# Reading a minibinder's interface with a helix-turn-helix protein

The surface this binder covers is a patch of short helices and a connecting loop on a helix-turn-helix DNA binding protein. Proline, valine and isoleucine form a small nonpolar area there, bordered by a serine and several charged side chains. The binder, an 84-residue minibinder, meets it mainly through its first two helices.

Target sequence: MSDMMTGAELKVQLTGLGLTPVWLAERLGVASRTIIRWFDLPEVPAKAAAEIDRITQVTEEEMHRLVTNAEHGPLGAVIRTERTDHQAVRFPNTLPATWHRALTYRVVYALRSSGLNVTVEYEDPFNHGASGESA

Starting binder sequence: MKLTEEQKEDLKDFIRLIADYDELGLRAMEAELQKELRLWFKDYSREELEAVLEEVEKSDIPEYQRRALVRWFRRLIEEREREE

The predicted pose of the binder on its target:
């Protein structure tokens, strides 16, 4: 059950997810000024909290998938992360490269905490075919 | 010219919009943030925009943010001059 979210928590969650107020404004169909004003509220609208919860759950699921895959692979893991946004992704599932790098941070943190050597590389055509994990 | 309290608040809010970008992030988002600037300040006259620019130059914010805002507001002022 999702608890009420303060404006301060909304700001913290956006930062930790690698998302911006402009991105969230477009996602929710509101003006970016509205998001900025929400940061000062003791409670943000339920739709904002719900969207953040959904993205958090997606992020956690993907993190656990990538961690599990790397733990079952070579002792030295290569984790791939996005350099720049990919423009061909379908709405509404498009998440920016900054989100993907925030996801990569979580994956790397978890893997290093469990003792794996981890190398992070950008995902691009010249890195295709390596035995790394994409984050 | 003096800005109203509401206009000063508009500038403070826009600074909050960009506050968490580092320099590379601000450069990467420049086109989108300039579009937001045009939307937020669409009803400001040229003289009001020049007053906002003066407030930006006095603002206690990181220099890379101030330089970007100065550049963006100057572009907006130039756009308004062509429309007038």
């Amino acid at each position: 059950m999702s608890d009420m979210m303060t404006g301060a928590e909304l700001k913290v969650q956006l930062t930790g997810l690698g998302l911006t107020p402009v991105w969230l404004a477009e996602r929710l169909g509101v003006a970016s000024r509205t998001i900025i004003r929400w940061f000062d509220l003791p409670e943000v609208p339920a739709k904002a909290a719900a969207e953040i919860d959904r993205i958090t759950q997606v992020t956690e699921e993907e993190m656990h998938r990538l961690v599990t895959n790397a733990e079952h692979g070579p002792l030295g893991a290569v984790i791939r992360t996005e350099r720049t946004d990919h423009q061909a992704v379908r709405f509404p599932n498009t998440l920016p490269a900054t989100w993907h790098r925030a996801l990569t941070y979580r994956v790397v943190y978890a893997l290093r905490s469990s003792g794996l050597n981890v190398t992070v590389e950008y995902e691009d055509p010249f890195n295709h075919g390596a035995s790394g994990e994409s984050a | 010219m003096k800005l109203t309290e509401e206009q000063k608040e508009d500038l403070k809010d826009f600074i909050r919009l960009i506050a968490d970008y580092d320099e590379l992030g601000l450069r990467a988002m420049e086109a989108e943030l300039q579009k937001e600037l045009r939307l937020w300040f669409k009803d400001y006259s040229r003289e009001e925009l020049e007053a906002v620019l003066e407030e930006v130059e006095k603002s206690d914010i990181p220099e890379y943010q101030r330089r970007a805002l100065v550049r963006w507001f100057r572009r907006l002022i130039e756009e308004r001059e062509r429309e007038e």

All structures and outcomes here are computed predictions, and none has been tested experimentally. Each trial edits the template, meaning the best design so far, and is compared with it. Edits always refer to binder residues.

## Trial 1: L24E/R46L/E57K

Binder L24 lies in helix 2, and R46 and E57 in helix 3. None has a steady contact with the target. How does this variant stack up against the template on predicted binding?

Prediction: Ahead of it, and all three edits carry forward.

The new side chains make no steady target contacts either, so contacts do not explain the gain, and no single edit can be credited.

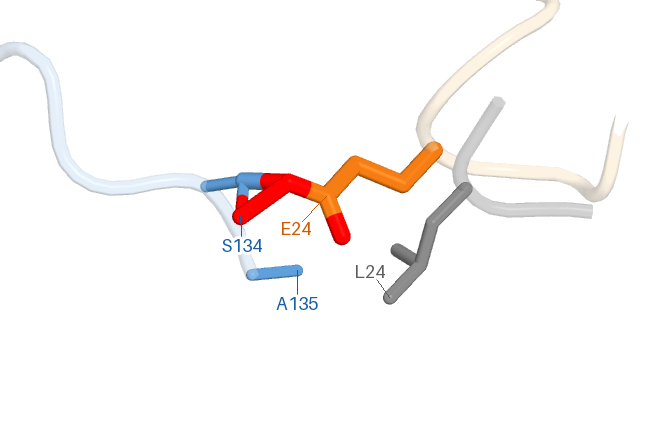
L24E near target S134 and A135, with the old side chain in gray, the new one in orange and target residues in blue. Throughout, dashed lines are the polar contacts of just the one model drawn; the text counts only contacts that most of the models share.

## Trial 2: L17F/Y21L/L33Y

Binder L17, in helix 1, packs against target P21, V22 and I36. The binder's loop residue Y21 rests on target T20, and its L33, in helix 2, grazes target V22. What is the expected consequence for binding?

Prediction: Greatly reduced binding. The template stays.

The variant has no reliable placement on the target. Larger aromatic rings at 17 and 33 may crowd the area around target V22, but the three edits cannot be separated.

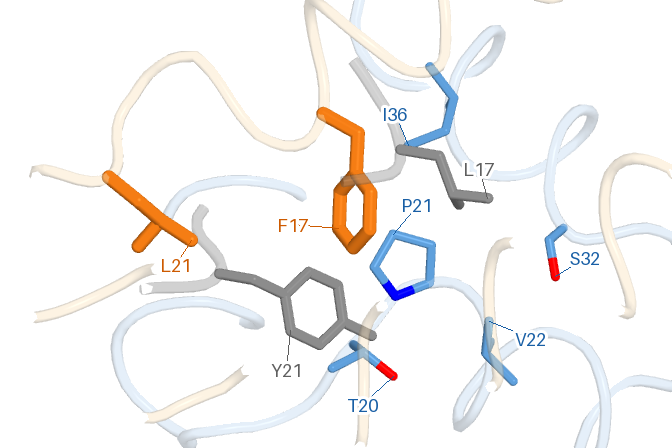
L17F and Y21L with target T20, P21, V22, S32 and I36.

## Trial 3: R16L/L17K/Y21F

Binder R16, in helix 1, leans on target I36 and forms a salt bridge with target D40. Binder L17 covers the nonpolar patch, and Y21 touches target T20. Would this variant be expected to bind better or worse?

Prediction: Far worse, so the edits are dropped.

How it would dock is uncertain. It removes a salt-bridging arginine and puts a charge against nonpolar side chains, and either could be costly.

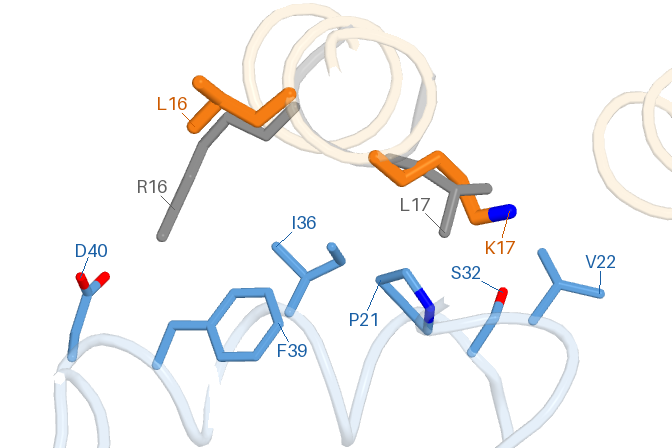
L17K and R16L overlaid on the template's pose, with target P21, V22, I36 and D40.

## Trial 4: L17K

Only binder L17 changes, the leucine lying against target P21, V22 and I36. Is lysine here good or bad news for predicted binding?

Prediction: Very bad news, and the leucine stays.

No dependable complex emerges. Lysine's charged tip would probably lose contact with water without finding a partner. This edit alone could account for trial 3, though that does not show its companions were harmless.

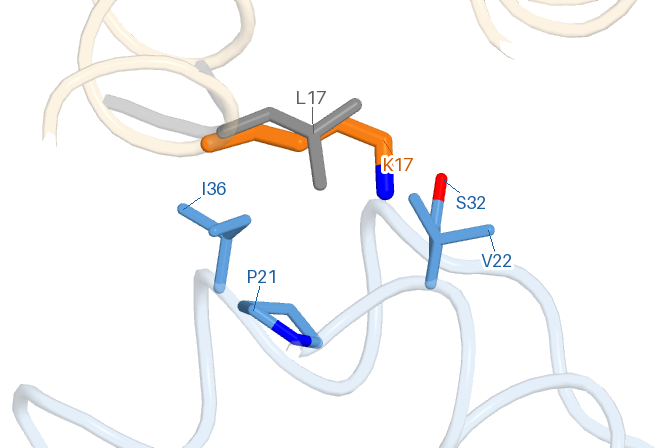
L17K overlaid on the template's pose, with target P21, V22, S32 and I36.

## Trial 5: Y21S/E24D/L33K

Binder Y21 sits against target T20, L33 brushes target V22, and E24 has no regular partner on the target. Is this variant predicted to strengthen or weaken binding?

Prediction: To weaken it sharply. The template is kept.

The binder's position becomes unclear. Replacing an aromatic ring and a leucine with polar side chains could strip packing from the interface's edge or unsettle the binder's own fold.

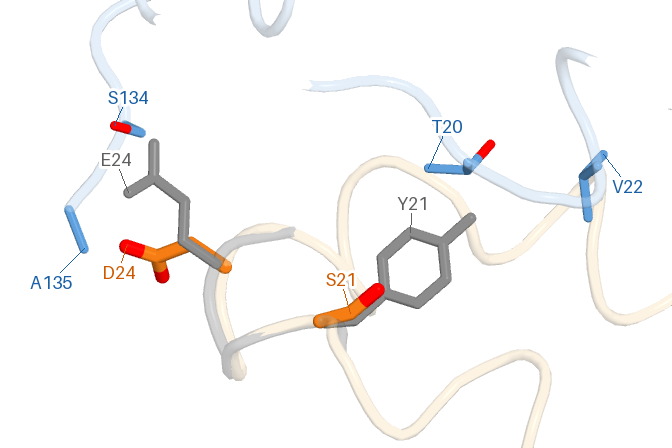
Y21S and E24D overlaid on the template's pose, with target T20, V22, S134 and A135.

## Trial 6: R16S/L17M/E24L

Binder R16 reaches target I36 and D40, while L17 meets target P21, V22 and I36. Binder E24 makes no lasting contact. Where does this variant stand against the template in predicted binding?

Prediction: Far behind, and nothing carries forward.

No trustworthy pose is found. Serine is short for arginine's contacts, and methionine, though nonpolar, lacks leucine's branched shape. Reversing one of trial 1's edits may also contribute.

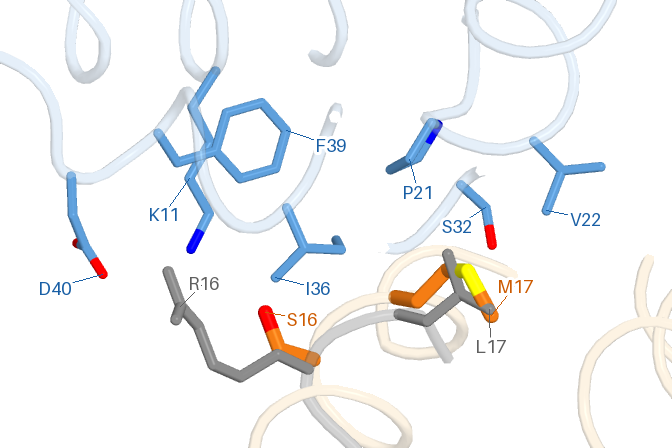
L17M and R16S with target K11, P21, V22, I36 and D40.

## Trial 7: L17Y

Tyrosine replaces binder L17 at its contact with target P21, V22 and I36. What does this do to modelled binding?

Prediction: It reduces it greatly. The template is unchanged.

The variant lacks a well-defined binding position. A rigid ring with a polar hydroxyl is probably too bulky for a space that suits leucine.

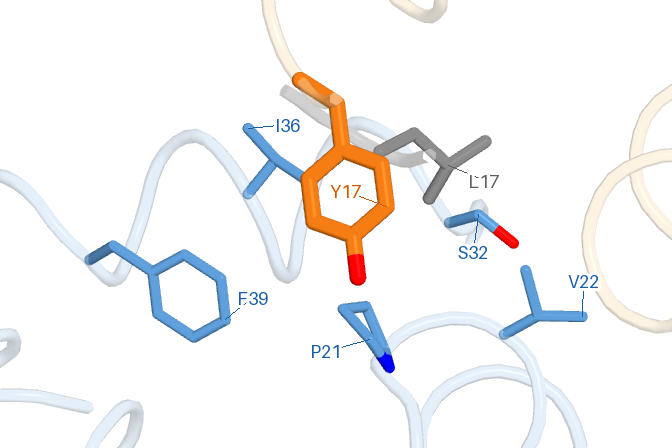
L17Y with target P21, V22, S32, I36 and F39.

## Trial 8: W40D

Binder W40, in helix 2, lies against target R33, hydrogen bonds to target S32 and also makes a backbone hydrogen bond with R33. Should aspartate give better or worse predicted binding?

Prediction: Much worse, so the tryptophan remains.

The model cannot place the binder with confidence. An acid near arginine might seem attractive, but aspartate likely cannot replace tryptophan's reach and broad packing surface.

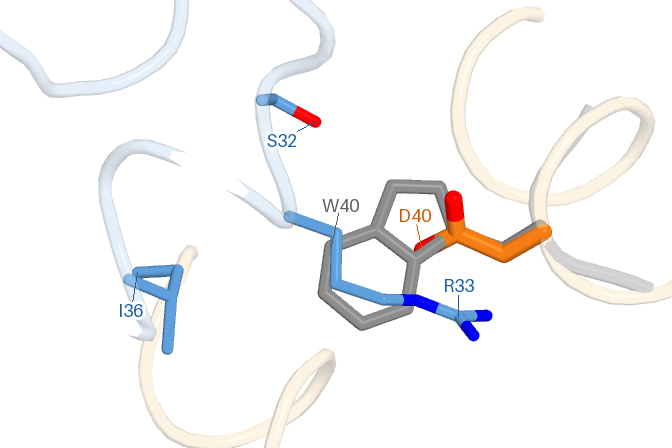
W40D overlaid on the template's pose, with target S32, R33 and I36.

## Trial 9: D10E/L17M/E36W

Binder D10, in helix 1, forms a salt bridge with target R33, and L17 occupies the nonpolar patch. Binder E36, in helix 2, touches target V22 and hydrogen bonds to target S32. Is this combination good or bad news for expected binding?

Prediction: Very bad news. It is set aside.

No convincing arrangement appears. Tryptophan at 36 adds bulk and removes a hydrogen bond acceptor, but L17M, shared with trial 6, is also a suspect.

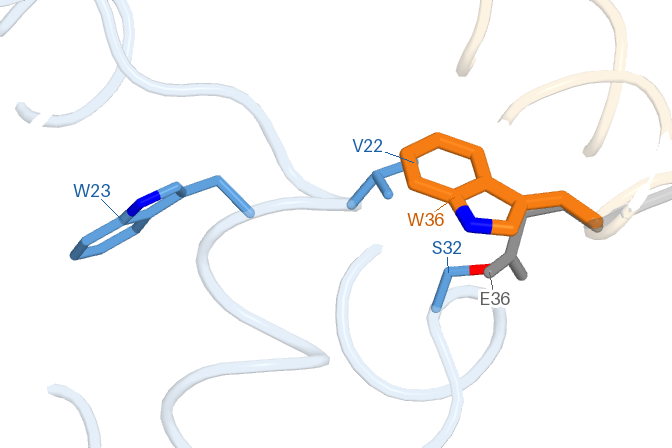
E36W overlaid on the template's pose, with target V22, W23 and S32.

## Trial 10: R16F/L17V/W40Q

Binder R16 contacts target I36 and D40, L17 contacts target P21, V22 and I36, and W40 engages target S32 and R33. Does the prediction point to stronger or weaker binding?

Prediction: Far weaker, and the template holds.

The docking is unreliable. Valine and glutamine both shrink the packing surface, while phenylalanine cannot form a salt bridge. Any of these could contribute.

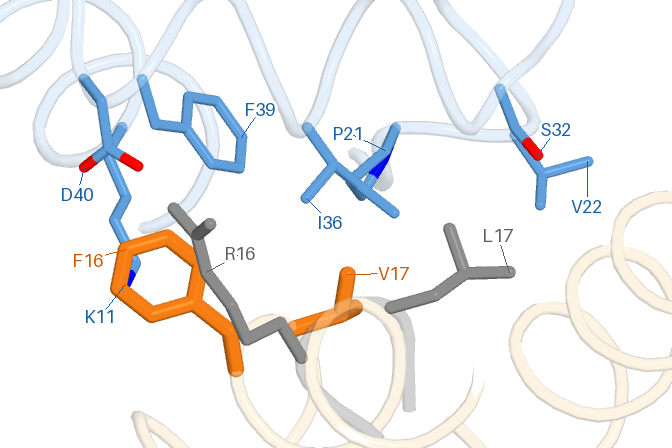
R16F and L17V with target K11, P21, V22, I36 and D40.

## Trial 11: L17A

Alanine takes the place of binder L17 beside target P21, V22 and I36. How does its predicted binding compare with the template's?

Prediction: It falls far behind. Leucine is retained.

The binder finds no clear seat, probably because a methyl group leaves the patch uncovered. Together with the lysine and tyrosine results, this suggests that position 17 needs both nonpolar character and a close fit.

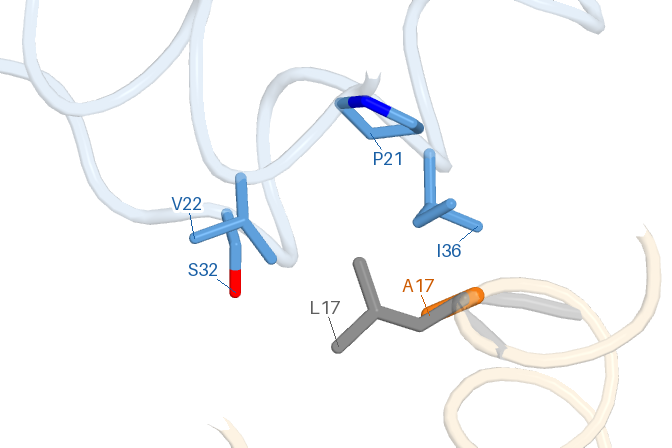
L17A overlaid on the template's pose, with target P21, V22, S32 and I36.

## Trial 12: D10A/D13N/E24D

Binder D10 pairs with target R33. Binder D13, a turn further along helix 1, pairs with target R37 and touches target I36. Binder E24 has no steady target contact. What follows for predicted binding?

Prediction: A large reduction, so none of these edits is kept.

The complex is poorly defined. Neutralizing both acids that face the target's arginines plausibly removes an important attraction, although neither edit is isolated here.

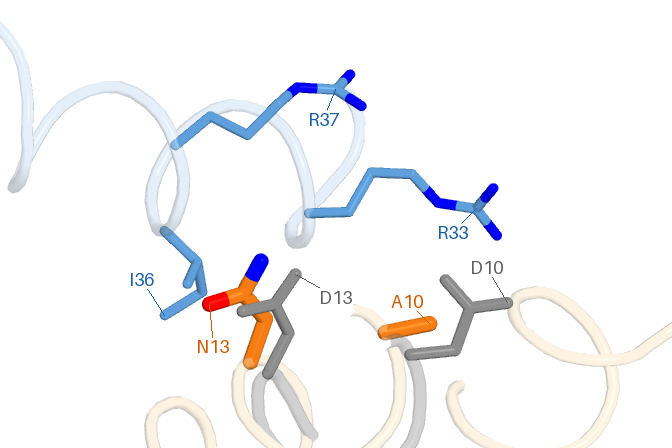
D13N and D10A with target R33, I36 and R37.

## Trial 13: L17E/R27D/E36S

Binder L17 rests on target P21, V22 and I36, and E36 meets target V22 and S32. Binder R27, in helix 2, has no consistent target contact. Would the variant bind better or worse in the model?

Prediction: Far worse. The template stands.

Its orientation on the target is unresolved. Glutamate at 17 probably suffers from burying a charge, as lysine may have, and serine at 36 may fall short of glutamate's partners.

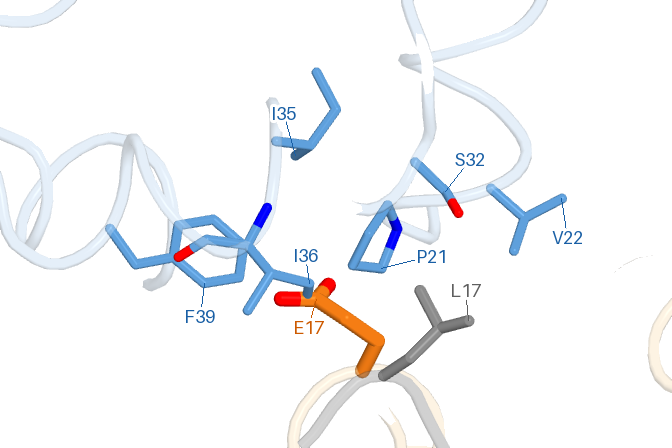
L17E overlaid on the template's pose, with target P21, V22, I35 and I36.

## Trial 14: D10E/R16Q/E24V

Binder D10 is salt-bridged to target R33, and R16 to target D40 while also touching target I36. Binder E24 has no stable contact. Is this set good or bad news for modelled binding?

Prediction: Very bad news, and it is discarded.

Binder E10 keeps the bridge to target R33, and V24 makes no steady contact. Binder Q16 gives up arginine's contacts for a hydrogen bond to target K11. That may be a poor exchange, but the contacts do not clearly explain so large a drop.

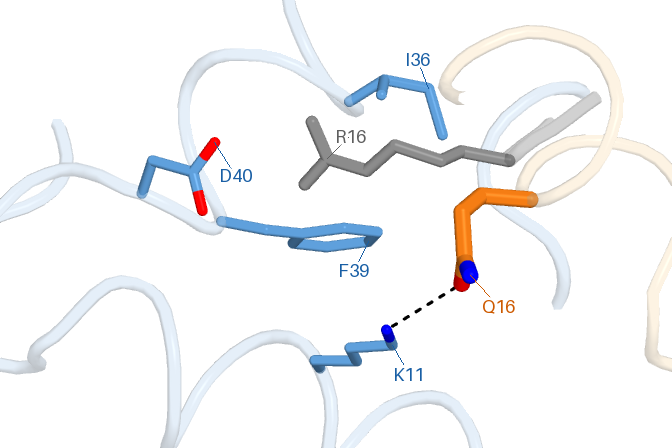
R16Q with target K11, I36, F39 and D40.

## Trial 15: D10W

Tryptophan replaces binder D10, the salt-bridge partner of target R33. Is this predicted to strengthen or weaken binding?

Prediction: To strengthen it. D10W joins the template.

Binder W10 packs against target R33, and binder D13 now bridges to R33 as well as R37. Binder W40 loses its backbone hydrogen bond with R33. Aromatic rings stack well on arginine, so the likely benefit is added packing while D13 takes over the charge pairing.

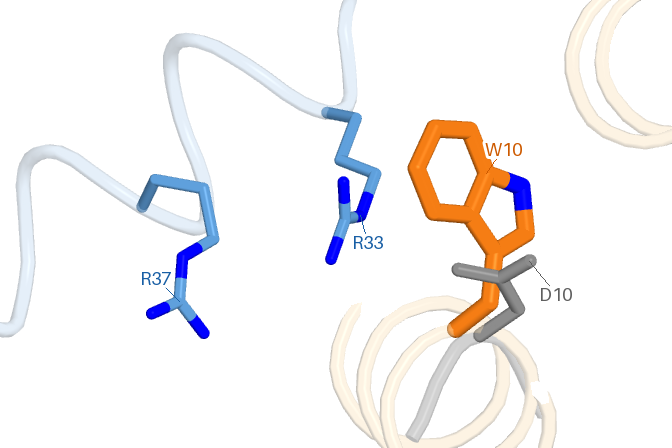
D10W with target R33 and R37.

## Trial 16: D13E/R16Y/L17F

Binder D13 bridges target R33 and R37 and touches target I36. Binder R16 contacts target I36 and D40 but sits near the like-charged target R37. Binder L17 covers the nonpolar patch. How does this variant measure up in predicted binding?

Prediction: Far behind the template, which stays.

No firm pose results. Phenylalanine may overfill position 17, as tyrosine seemed to, and the longer acid at 13 could disturb the paired salt bridges.

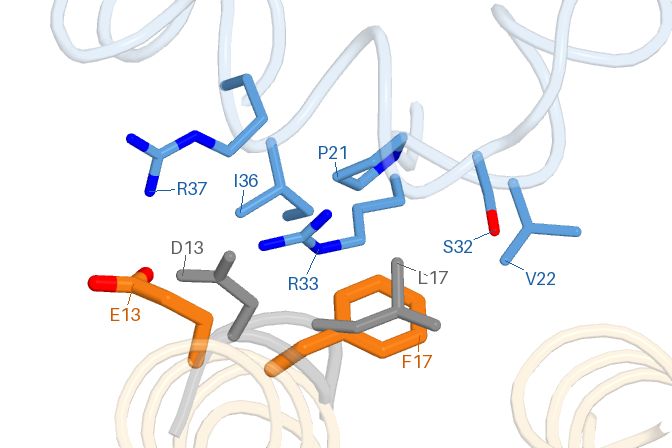
L17F and D13E overlaid on the template's pose, with target P21, V22, R33, I36 and R37.

## Trial 17: L17F/E36D/W40Y

Binder L17 touches target P21, V22 and I36. Binder E36 and W40 both hydrogen bond to target S32, with E36 also against target V22 and W40 against target R33 and I36. What is the computed effect on binding?

Prediction: A steep reduction. The edits are left behind.

The placement is again doubtful. Each edit keeps its broad chemical class but alters reach or shape, which suggests that geometry matters at one or more of these sites.

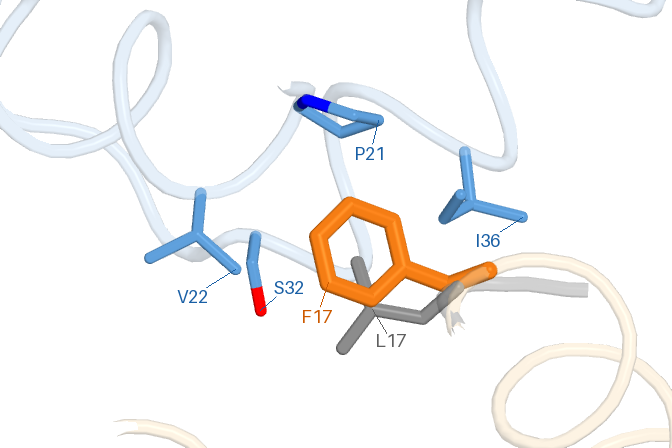
L17F overlaid on the template's pose, with target P21, V22, S32 and I36.

## Trial 18: E9D/R16E/E55R

Binder E9, in helix 1, just brushes target R33. Binder R16 touches target I36 and pairs with target D40, close to target R37. Binder E55, in helix 3, has no steady target contact. Is binding expected to be better or worse?

Prediction: Better, and all three edits are kept.

Binder E16 still packs against target I36 and now forms a salt bridge with target K11, with the like-charge pairing near R37 gone. Binder D9 still only grazes R33, and R55 makes no steady contact. The charge reversal is a plausible cause, since no neutral replacement at 16 offered that bridge, but it is never tested alone.

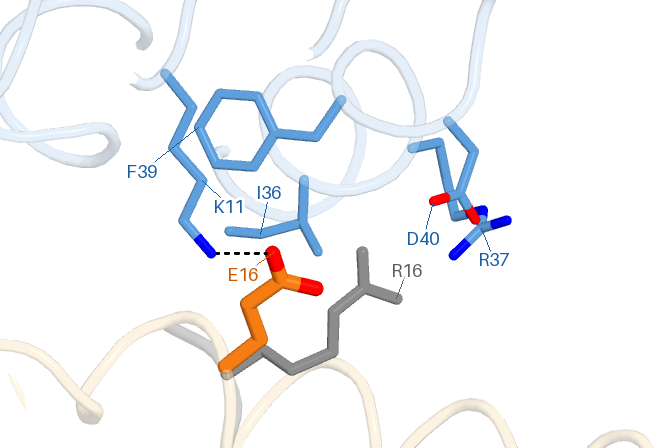
R16E with target K11, I36, R37, F39 and D40.

## The resulting design

The best design carries E9D/D10W/R16E/L24E/R46L/E55R/E57K. It is predicted to bind far better than the starting design, and its interface is modelled with confidence.

Final binder sequence: MKLTEEQKDWLKDFIELIADYDEEGLRAMEAELQKELRLWFKDYSLEELEAVLERVKKSDIPEYQRRALVRWFRRLIEEREREE

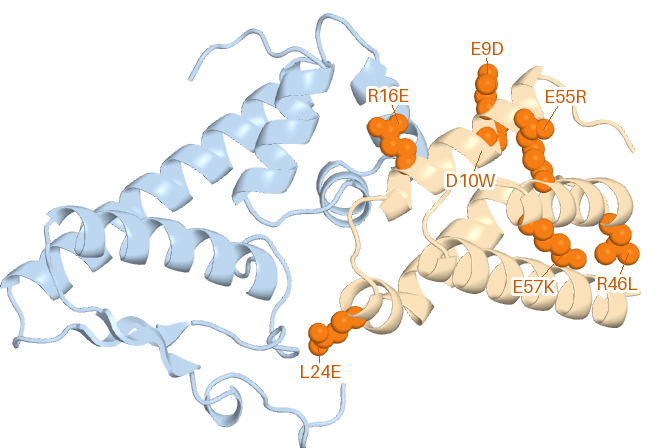
The whole final complex, with the target in pale blue, the binder in pale orange and side chains that differ from the start as orange spheres.

## What this target wants from a binder

The predictions favor leucine at binder position 17, fitted against target P21, V22 and I36. Smaller, aromatic and charged replacements each fare far worse on their own. They also favor tryptophan at binder positions 10 and 40, both packed on target R33, with W40 also touching target I36 and hydrogen bonding to target S32.

Around this packing, the favored design places acids: binder D13 for target R33 and R37, E16 for target K11, and E36 as a hydrogen bond partner for target S32. These three are less certain, because they change only in combinations.

The predictions argue against disturbing L17, swapping W40 for a small acid, or neutralizing both acids that face the arginines without adding packing. A salt bridge itself can be worth trading when, as with D10W, the new side chain packs on the target and a neighbor takes over the charge pairing.